# A minibinder for Methanothrix FecC, substitution by substitution

The target is the iron(III) dicitrate transport system permease protein FecC from Methanothrix, or possibly one domain of it. Its site combines a largely hydrophobic helical surface, the adjoining loops, and a strand near the N-terminus that is open to backbone pairing.

Target sequence: MVQIDPDVILQSEPSTKNYTEDELAQLRDEIMSRPELQSAKAVEDGRVFVMSGKITSGIRAIVGELYLAKWLHPQRFEDVDPDVVHRELIDKFYGLELEGAYAFPSSSFLDMEIE

Starting minibinder, 94 residues: LHLKEALEYYKKKAETSKDEKKRKKYLEIYEFIKKYSNLPYLNEVKKGPIVILDDNPKVITYKDEQQYIKDNLEEFEKDYEKDINFDDDFDLLP

Co-folded model of the target and the binder:
Amino acid sequence: MVQIDPDVILQSEPSTKNYTEDELAQLRDEIMSRPELQSAKAVEDGRVFVMSGKITSGIRAIVGELYLAKWLHPQRFEDVDPDVVHRELIDKFYGLELEGAYAFPSSSFLDMEIE
Amino acid sequence: LHLKEALEYYKKKAETSKDEKKRKKYLEIYEFIKKYSNLPYLNEVKKGPIVILDDNPKVITYKDEQQYIKDNLEEFEKDYEKDINFDDDFDLLP
């Protein structure tokens, strides 16, 4: 880890666990607070992200890709809401309402910080 | 992230499945993913080193992602096979 000066740090969580937004935020805060990472470009720029394994592959891989796109280029993807795409997917293919949290920062959190 | 692999997988399944109901479902999945994968600038998002932290901590740059997938192909195929069985533990239903 410290041998590499990453522009972005992405924490992937197990696909078998369900998370709340607060739990994902705590995971990100833990990474942001690691003493050995304080000089890393990703931490200095605040480009540290958390994503559930449920959206990194398979049918929901597009959701994970959209989160990463919005995190790295928020102005270019200002009109994209990965949460909306995720809910559409679950409704369309499973007929269910999406529950839980899958990424942090979330789309709503990013929109508040943009203003 | 395994978006290109998902597109290829579901396209192949939509072309080769013998069950018409499954074939139609695979096509719907493919079209959904394809629709959003064609957004402008999406292919240009990842520039520079990205570190992925998981159960097996691995360093992946965007340029090295294809080599990583090639080296782990069998495991990626198993993940997509789990997606085929919507009646199974797909992890969409907590």

All structures here are computed, and every effect on binding is a prediction from the modelled interface rather than a measurement. Each candidate is compared with the parent sequence, meaning the best design up to that point. Substitutions are always in the binder, and target residues are labelled as such.

## Candidate 1

With lysine in place of Asp54, predicted binding would probably be unchanged. Either side chain on this first-strand position only grazes target Gln11 and Ser12, which may be why reversing the charge matters little. The parent sequence stays.

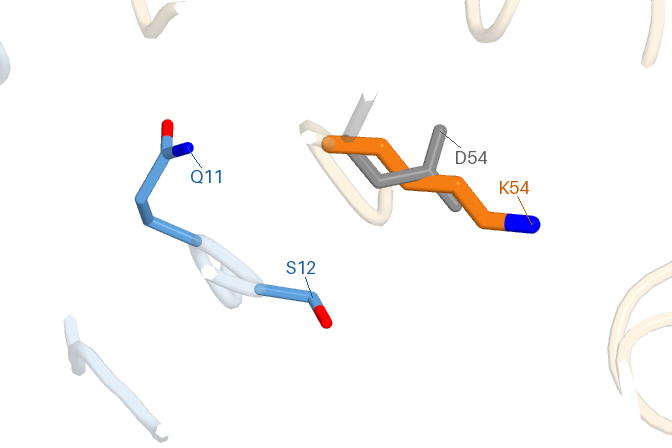
Lysine in place of Asp54 near target Gln11 and Ser12, with the old side chain gray, the new one orange and target residues blue. Only one of the repeated predictions is pictured each time, with dashes for its possible hydrogen bonds; some don't hold up in repeat predictions, and the text doesn't count them.

## Candidate 2

The computed outcome of methionine in place of Val45 is essentially no change. This loop valine rests against target Ala69, Leu72, His73 and Phe77, while the longer methionine keeps only Ala69 and His73. Binder Lys47 gains a salt bridge to target Glu65 as binder Glu44 loses its bridge to target Arg76, so gains and losses may cancel. Valine stays.

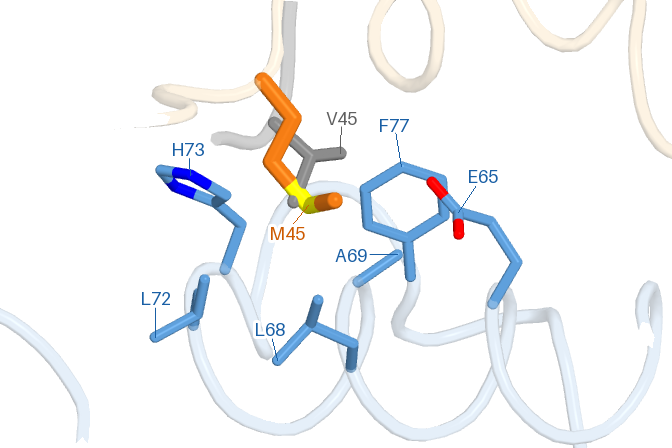
Methionine in place of Val45, with target Ala69, Leu72, His73 and Phe77.

## Candidate 3

With tryptophan in place of Pro49, the binder is predicted to match the parent sequence. Proline, just ahead of the first strand, forms backbone hydrogen bonds with target Asp7 and Val8, which tryptophan hardly reaches. Neighbouring strand contacts loosen too, perhaps offset by a new hydrogen bond from binder Tyr10 to the backbone of target Ile59. Tryptophan is not kept.

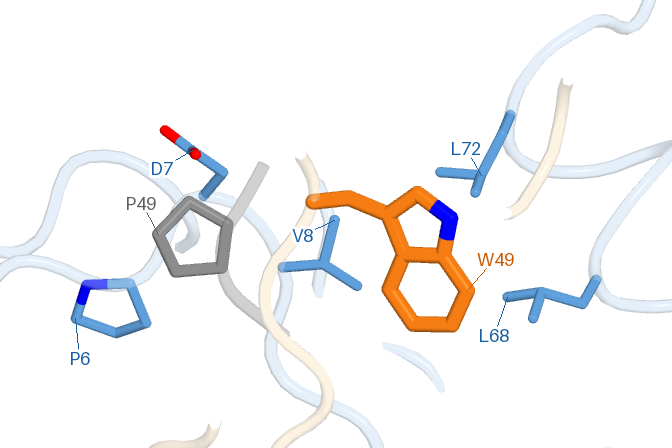
Tryptophan in place of Pro49, with target Pro6, Asp7 and Val8.

## Candidate 4

Note on glycine in place of Pro57: it improves predicted affinity. Neither residue holds a steady target contact from this second-strand position, so the effect is probably indirect, with a freer backbone letting the binder settle differently.

Binder Tyr10 gains a hydrogen bond to the backbone of target Ile59, and binder Phe32 and Pro49 gain packing against target Lys92 and Asp7, respectively. Binder Leu1 gives up contact with target Met51, Gly64 and Glu65. Gly57 is carried forward.

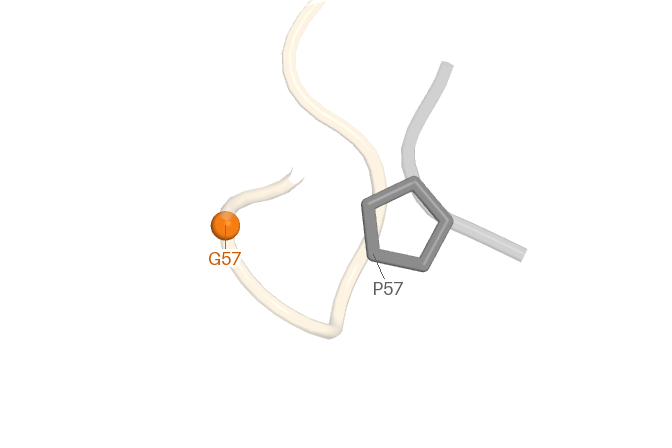
Glycine in place of Pro57, with the old binder laid onto the new pose and no target residue close enough to draw.

## Candidate 5

The variant with valine in place of Pro49 is predicted to bind better. Valine keeps the backbone pairing with target Asp7 and Val8, adds a backbone hydrogen bond to Asp7, and shifts its packing from Asp7 to target Pro6.

Unlike proline, valine has a backbone NH. So does tryptophan, which did not help on the earlier parent, so valine's compact, strand-favoring shape probably matters too. Val49 joins Gly57 in the parent sequence.

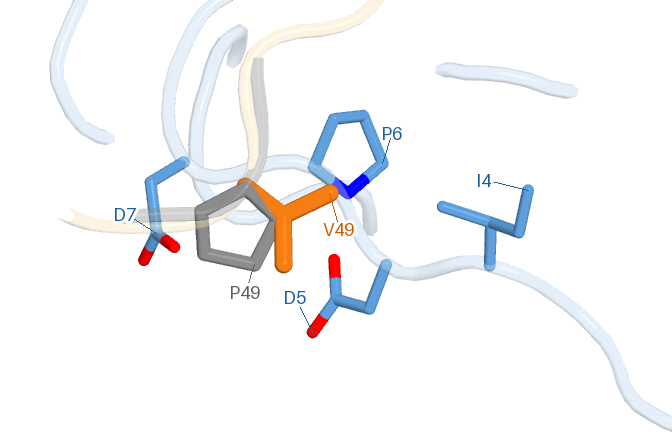
Valine in place of Pro49, with target Ile4, Asp5, Pro6 and Asp7.

## Candidate 6

With tyrosine in place of Val51, modelled binding would probably be compromised. This first-strand position retains its packing against target Pro6 and its pairing with target Val8 and Leu10, and the ring also reaches target Ile4. However, binder Leu1, Leu53 and Asp54 lose backbone hydrogen bonds to target Thr56, Ser12 and Gln11, respectively. In this parent, accommodating the ring may cost more than it returns. Valine stays.

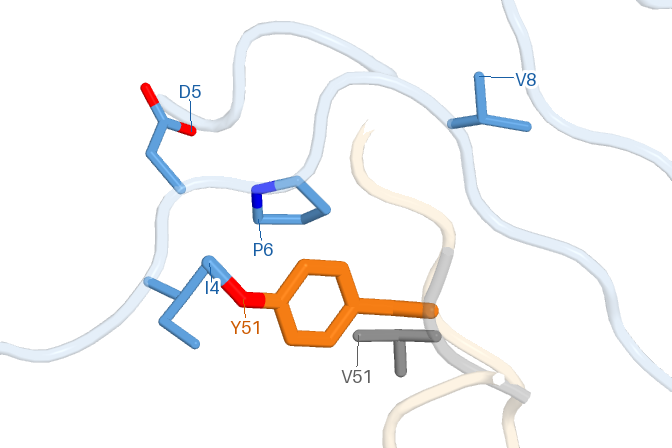
Tyrosine in place of Val51, with target Ile4, Pro6 and Val8.

## Candidate 7

The predicted outcome of methionine in place of Leu1 is a large loss of binding. The N-terminal leucine lies against target Thr56 and pairs with its backbone. Methionine spreads across target Met51, Thr56, Gly64, Glu65 and Leu68, but both it and binder His2 lack the backbone bonds to Thr56. That pairing seems to be worth more than broader side-chain contact. Leucine stays.

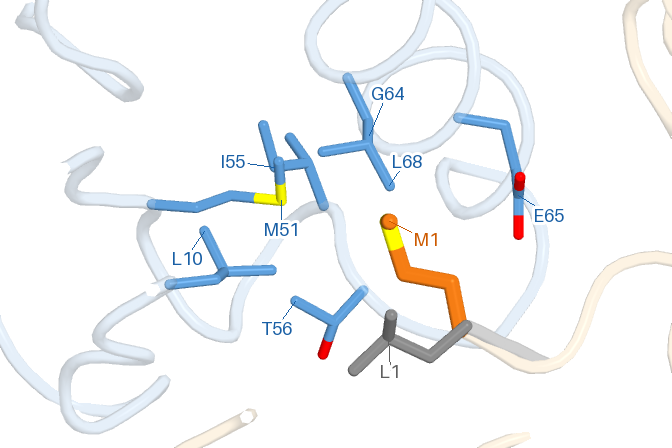
Methionine in place of Leu1, with target Met51, Thr56, Gly64, Glu65 and Leu68.

## Candidate 8

With threonine in place of Val49, the binder is expected to match the parent sequence. Threonine preserves the packing against target Pro6 and the backbone bonds with target Asp7 and Val8. Both residues are small and beta-branched, suggesting that shape counts for more than hydrophobicity here. The parent keeps valine.

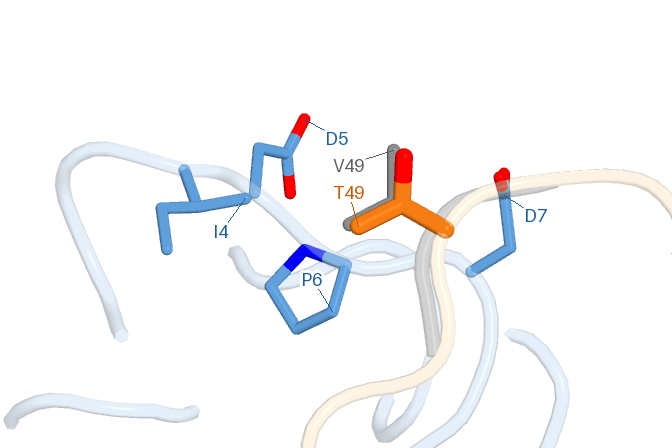
Threonine in place of Val49, with target Ile4, Asp5, Pro6 and Asp7.

## Candidate 9

Note on proline in place of Thr61: it weakens predicted affinity. Threonine only brushes target Ile4 and proline has no steady contact, so direct interactions explain little. Proline may distort the binder's second strand, and binder Ile52 does lose its packing against target Leu10. Threonine stays.

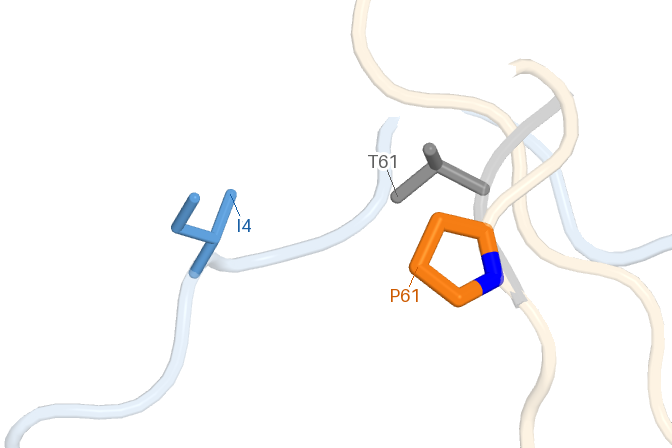
Proline in place of Thr61, with target Ile4.

## Candidate 10

The variant with leucine in place of Tyr36 is predicted to bind far worse. From the second helix, tyrosine lies against target Ile62, Leu66 and Val85 and hydrogen-bonds to target Glu88. Leucine retains only the Ile62 contact. It probably lacks both the reach to span this hydrophobic patch and the hydroxyl to meet its acidic edge. Tyrosine stays.

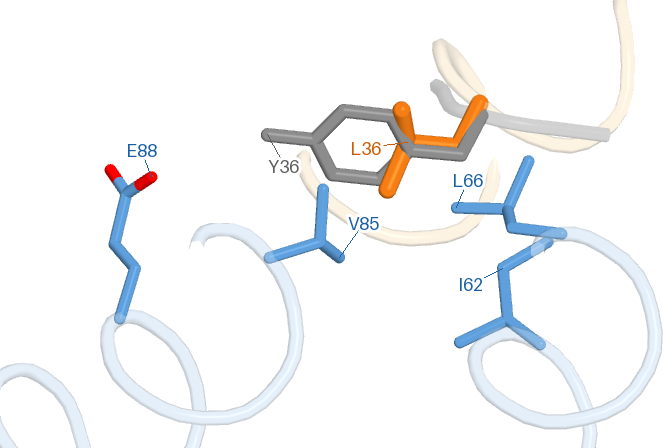
Leucine in place of Tyr36, with target Ile62, Leu66, Val85 and Glu88.

## Candidate 11

With methionine in place of Leu42, computed binding would probably be unaffected. The loop leucine touches target Glu65, and methionine extends to target Leu66 and Phe77 as well. The added packing may be offset by the cost of ordering a flexible side chain, or by binder Ile52 losing contact with target Leu10. Leucine stays.

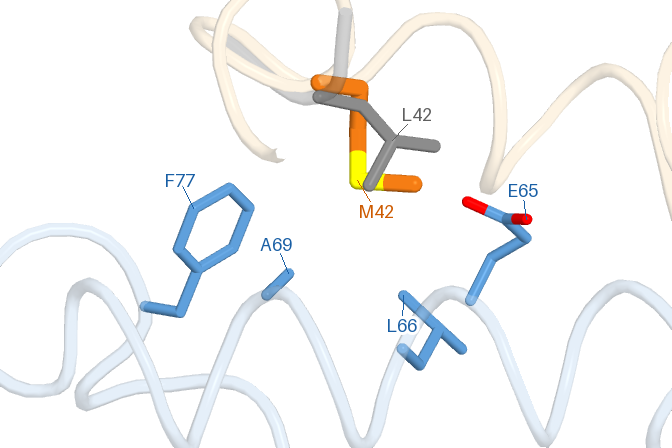
Methionine in place of Leu42, with target Glu65, Leu66 and Phe77.

## Candidate 12

The computed outcome of arginine in place of Leu1 is a large loss of binding. Leucine sits against target Thr56 and pairs with its backbone, whereas the arginine variant cannot be placed reliably on the target, leaving no new contacts to interpret. Together with the methionine result, this suggests that the terminus tolerates long, flexible side chains poorly. Leucine stays.

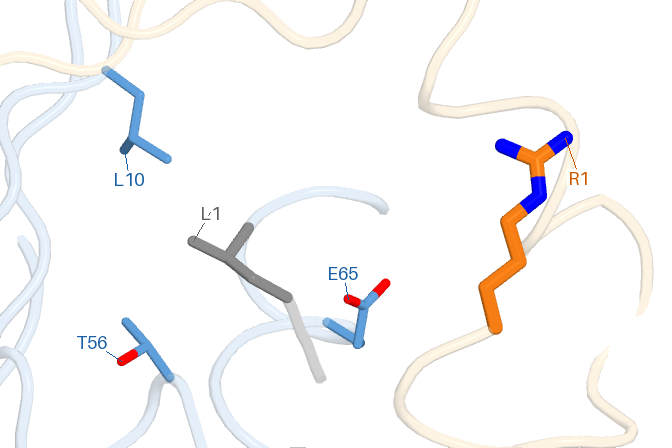
Arginine in place of Leu1, laid onto the earlier design's pose, with target Leu10, Thr56 and Glu65.

## Candidate 13

With tyrosine in place of Val45, the binder is predicted to underperform the parent sequence. Valine nestles against target Ala69, His73 and Phe77. Tyrosine adds packing with target Leu68 and Leu72 and hydrogen bonds with target Glu65 and His73, but loses Phe77. Methionine also lost Phe77 without penalty, so the contacts do not fully explain the result; the rigid ring may simply fit less well. Valine stays.

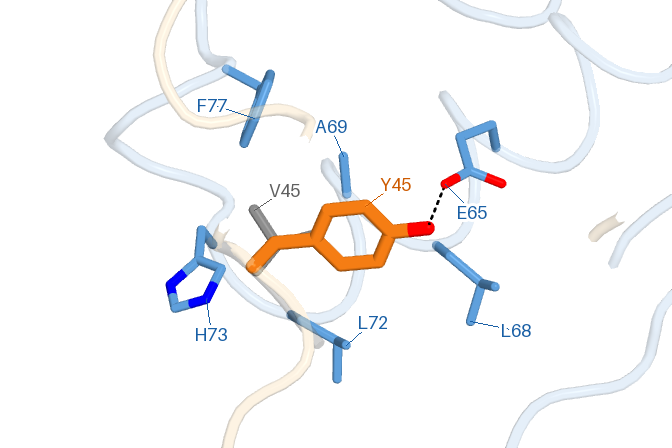
Tyrosine in place of Val45, with target Glu65, Leu68, Ala69, Leu72, His73 and Phe77.

## Candidate 14

Note on arginine in place of Ser37, asparagine in place of Leu53, leucine in place of Asp55 and arginine in place of Tyr62: together they greatly weaken predicted affinity.

Binder Leu53 packs against target Ile9 and Gln11 and pairs with target Leu10 and Ser12, while asparagine only skims Gln11 and Ser12. Loop position 55 still touches target Pro14, and helical positions 37 and 62 have little target contact before or after. Lost strand pairing is a plausible cause, but no substitution is tested alone. None is kept.

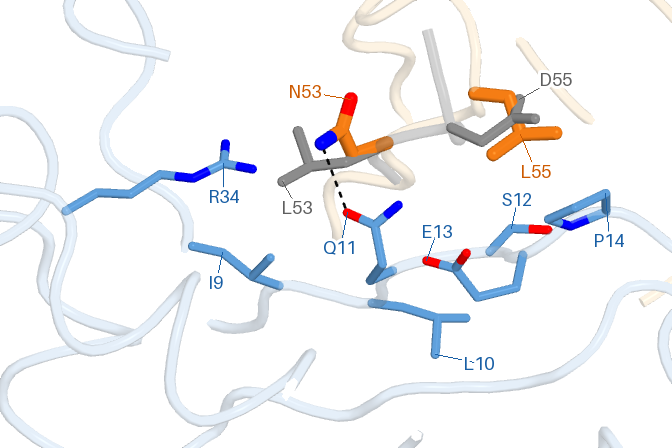
Asparagine in place of Leu53 and leucine in place of Asp55, with target Ile9, Leu10, Gln11, Ser12 and Pro14.

## Candidate 15

The variant with phenylalanine in place of Tyr41, aspartate in place of Val49, tyrosine in place of Val51 and leucine in place of Val59 is predicted to bind better.

On the second strand, binder Leu59 reaches target Pro6 and Ile9, where valine had no steady contact. Binder Tyr51 adds target Ile4 while keeping its strand pairing. In the loop, binder Phe41 retains target Arg76 but loses target Phe77. Binder Asp49 gives up valine's backbone bonds and brings a like charge close to target Asp7.

Tyr51 alone was unfavorable, so either its new neighbours accommodate it or other gains outweigh it. Better hydrophobic cover of the target's N-terminal segment may explain the result, though no single substitution can be credited. All four are carried forward.

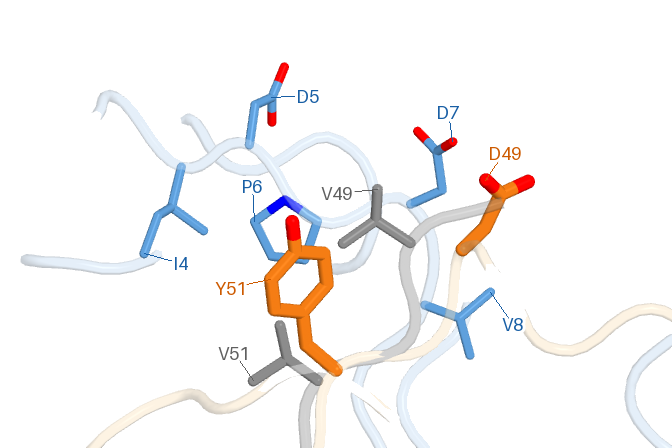
Tyrosine in place of Val51 and aspartate in place of Val49, with target Ile4, Pro6, Asp7 and Val8.

## Candidate 16

With glutamate in place of Gln66, predicted binding would probably suffer. Neither residue contacts the target steadily from the third helix. Binder Tyr36 loses packing against target Glu88 while other contacts appear elsewhere, leaving no clear explanation. Glutamine stays.

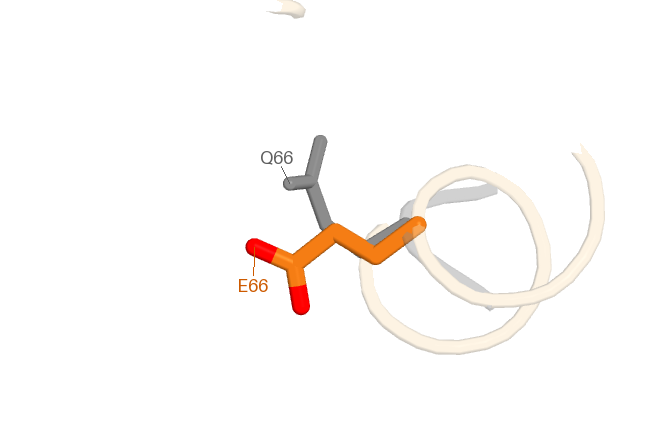
Glutamate in place of Gln66, with no target residue close enough to draw.

## Candidate 17

The modelled outcome of tyrosine in place of Leu59 is a loss of binding. Tyrosine leaves target Pro6 and Ile9, instead touching target Leu37 and hydrogen-bonding to target Arg34 and Glu36. Such polar bonds compete with water and may not repay the lost hydrophobic fit. Leucine stays.

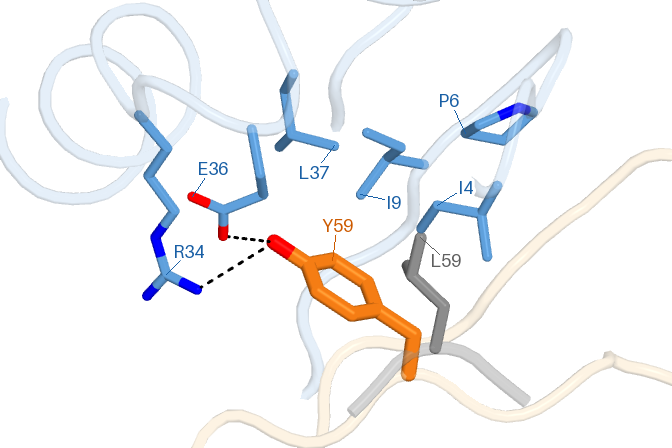
Tyrosine in place of Leu59, with target Pro6, Ile9, Arg34, Glu36 and Leu37.

## Candidate 18

With phenylalanine in place of Asp55, the binder is expected to bind less well than the parent sequence. The loop aspartate only grazes target Ser12, whereas phenylalanine lies against target Glu13 and Pro14. The added contact does not explain the decline; perhaps the ring remains partly exposed, or aspartate better supports the loop's shape. Aspartate stays.

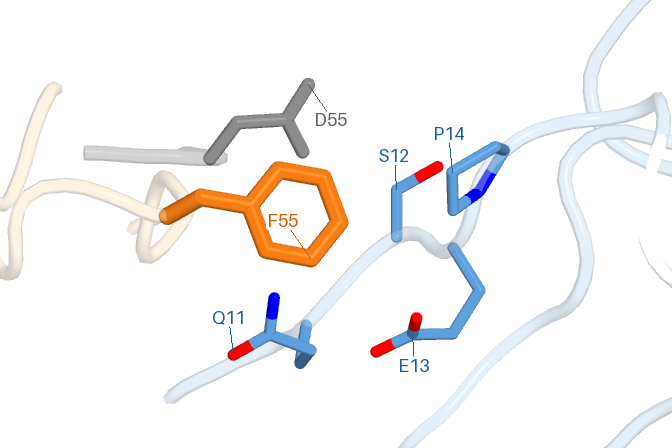
Phenylalanine in place of Asp55, with target Ser12, Glu13 and Pro14.

## The resulting design

Candidate 15 is the best overall, with a confidently modelled interface and far better predicted binding than the start. It differs from the start by Phe41, Asp49, Tyr51, Gly57 and Leu59.

Final sequence: LHLKEALEYYKKKAETSKDEKKRKKYLEIYEFIKKYSNLPFLNEVKKGDIYILDDNGKLITYKDEQQYIKDNLEEFEKDYEKDINFDDDFDLLP

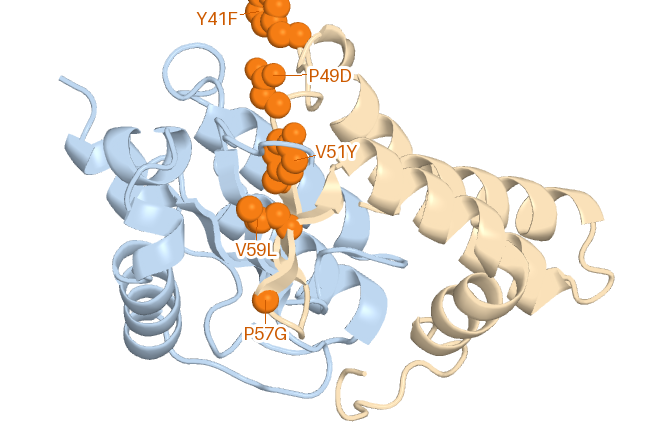
The whole final complex, with the target pale blue, the binder pale orange and the side chains that differ from the start as orange spheres.

## What this target wants from a binder

At the binder's N-terminus, the predictions favor Leu1, with both it and His2 paired to the backbone of target Thr56. On the helical surface they favor Tyr36, whose ring covers hydrophobic residues while its hydroxyl meets target Glu88, and a nonaromatic hydrophobic residue such as Val45. Binder Leu3, Tyr10, Ile29, Phe32 and Ile33 supply further packing, though none is varied here.

Along the target's strand, the predictions favor backbone pairing through binder positions 51 and 53, a hydrophobic Leu53, and leucine over tyrosine at 59, facing target Pro6 and Ile9. Glycine is preferred to proline at 57. Small beta-branched residues suit position 49 as single substitutions, while Asp49 and Tyr51 are supported only as part of their combination.

The predictions disfavor methionine or arginine at binder position 1, leucine at 36, proline at 61, glutamate at 66, and the aromatic rings tried at 45, 55 and 59. Extra side-chain contact is a poor guide on its own, especially when it comes at the expense of backbone pairing.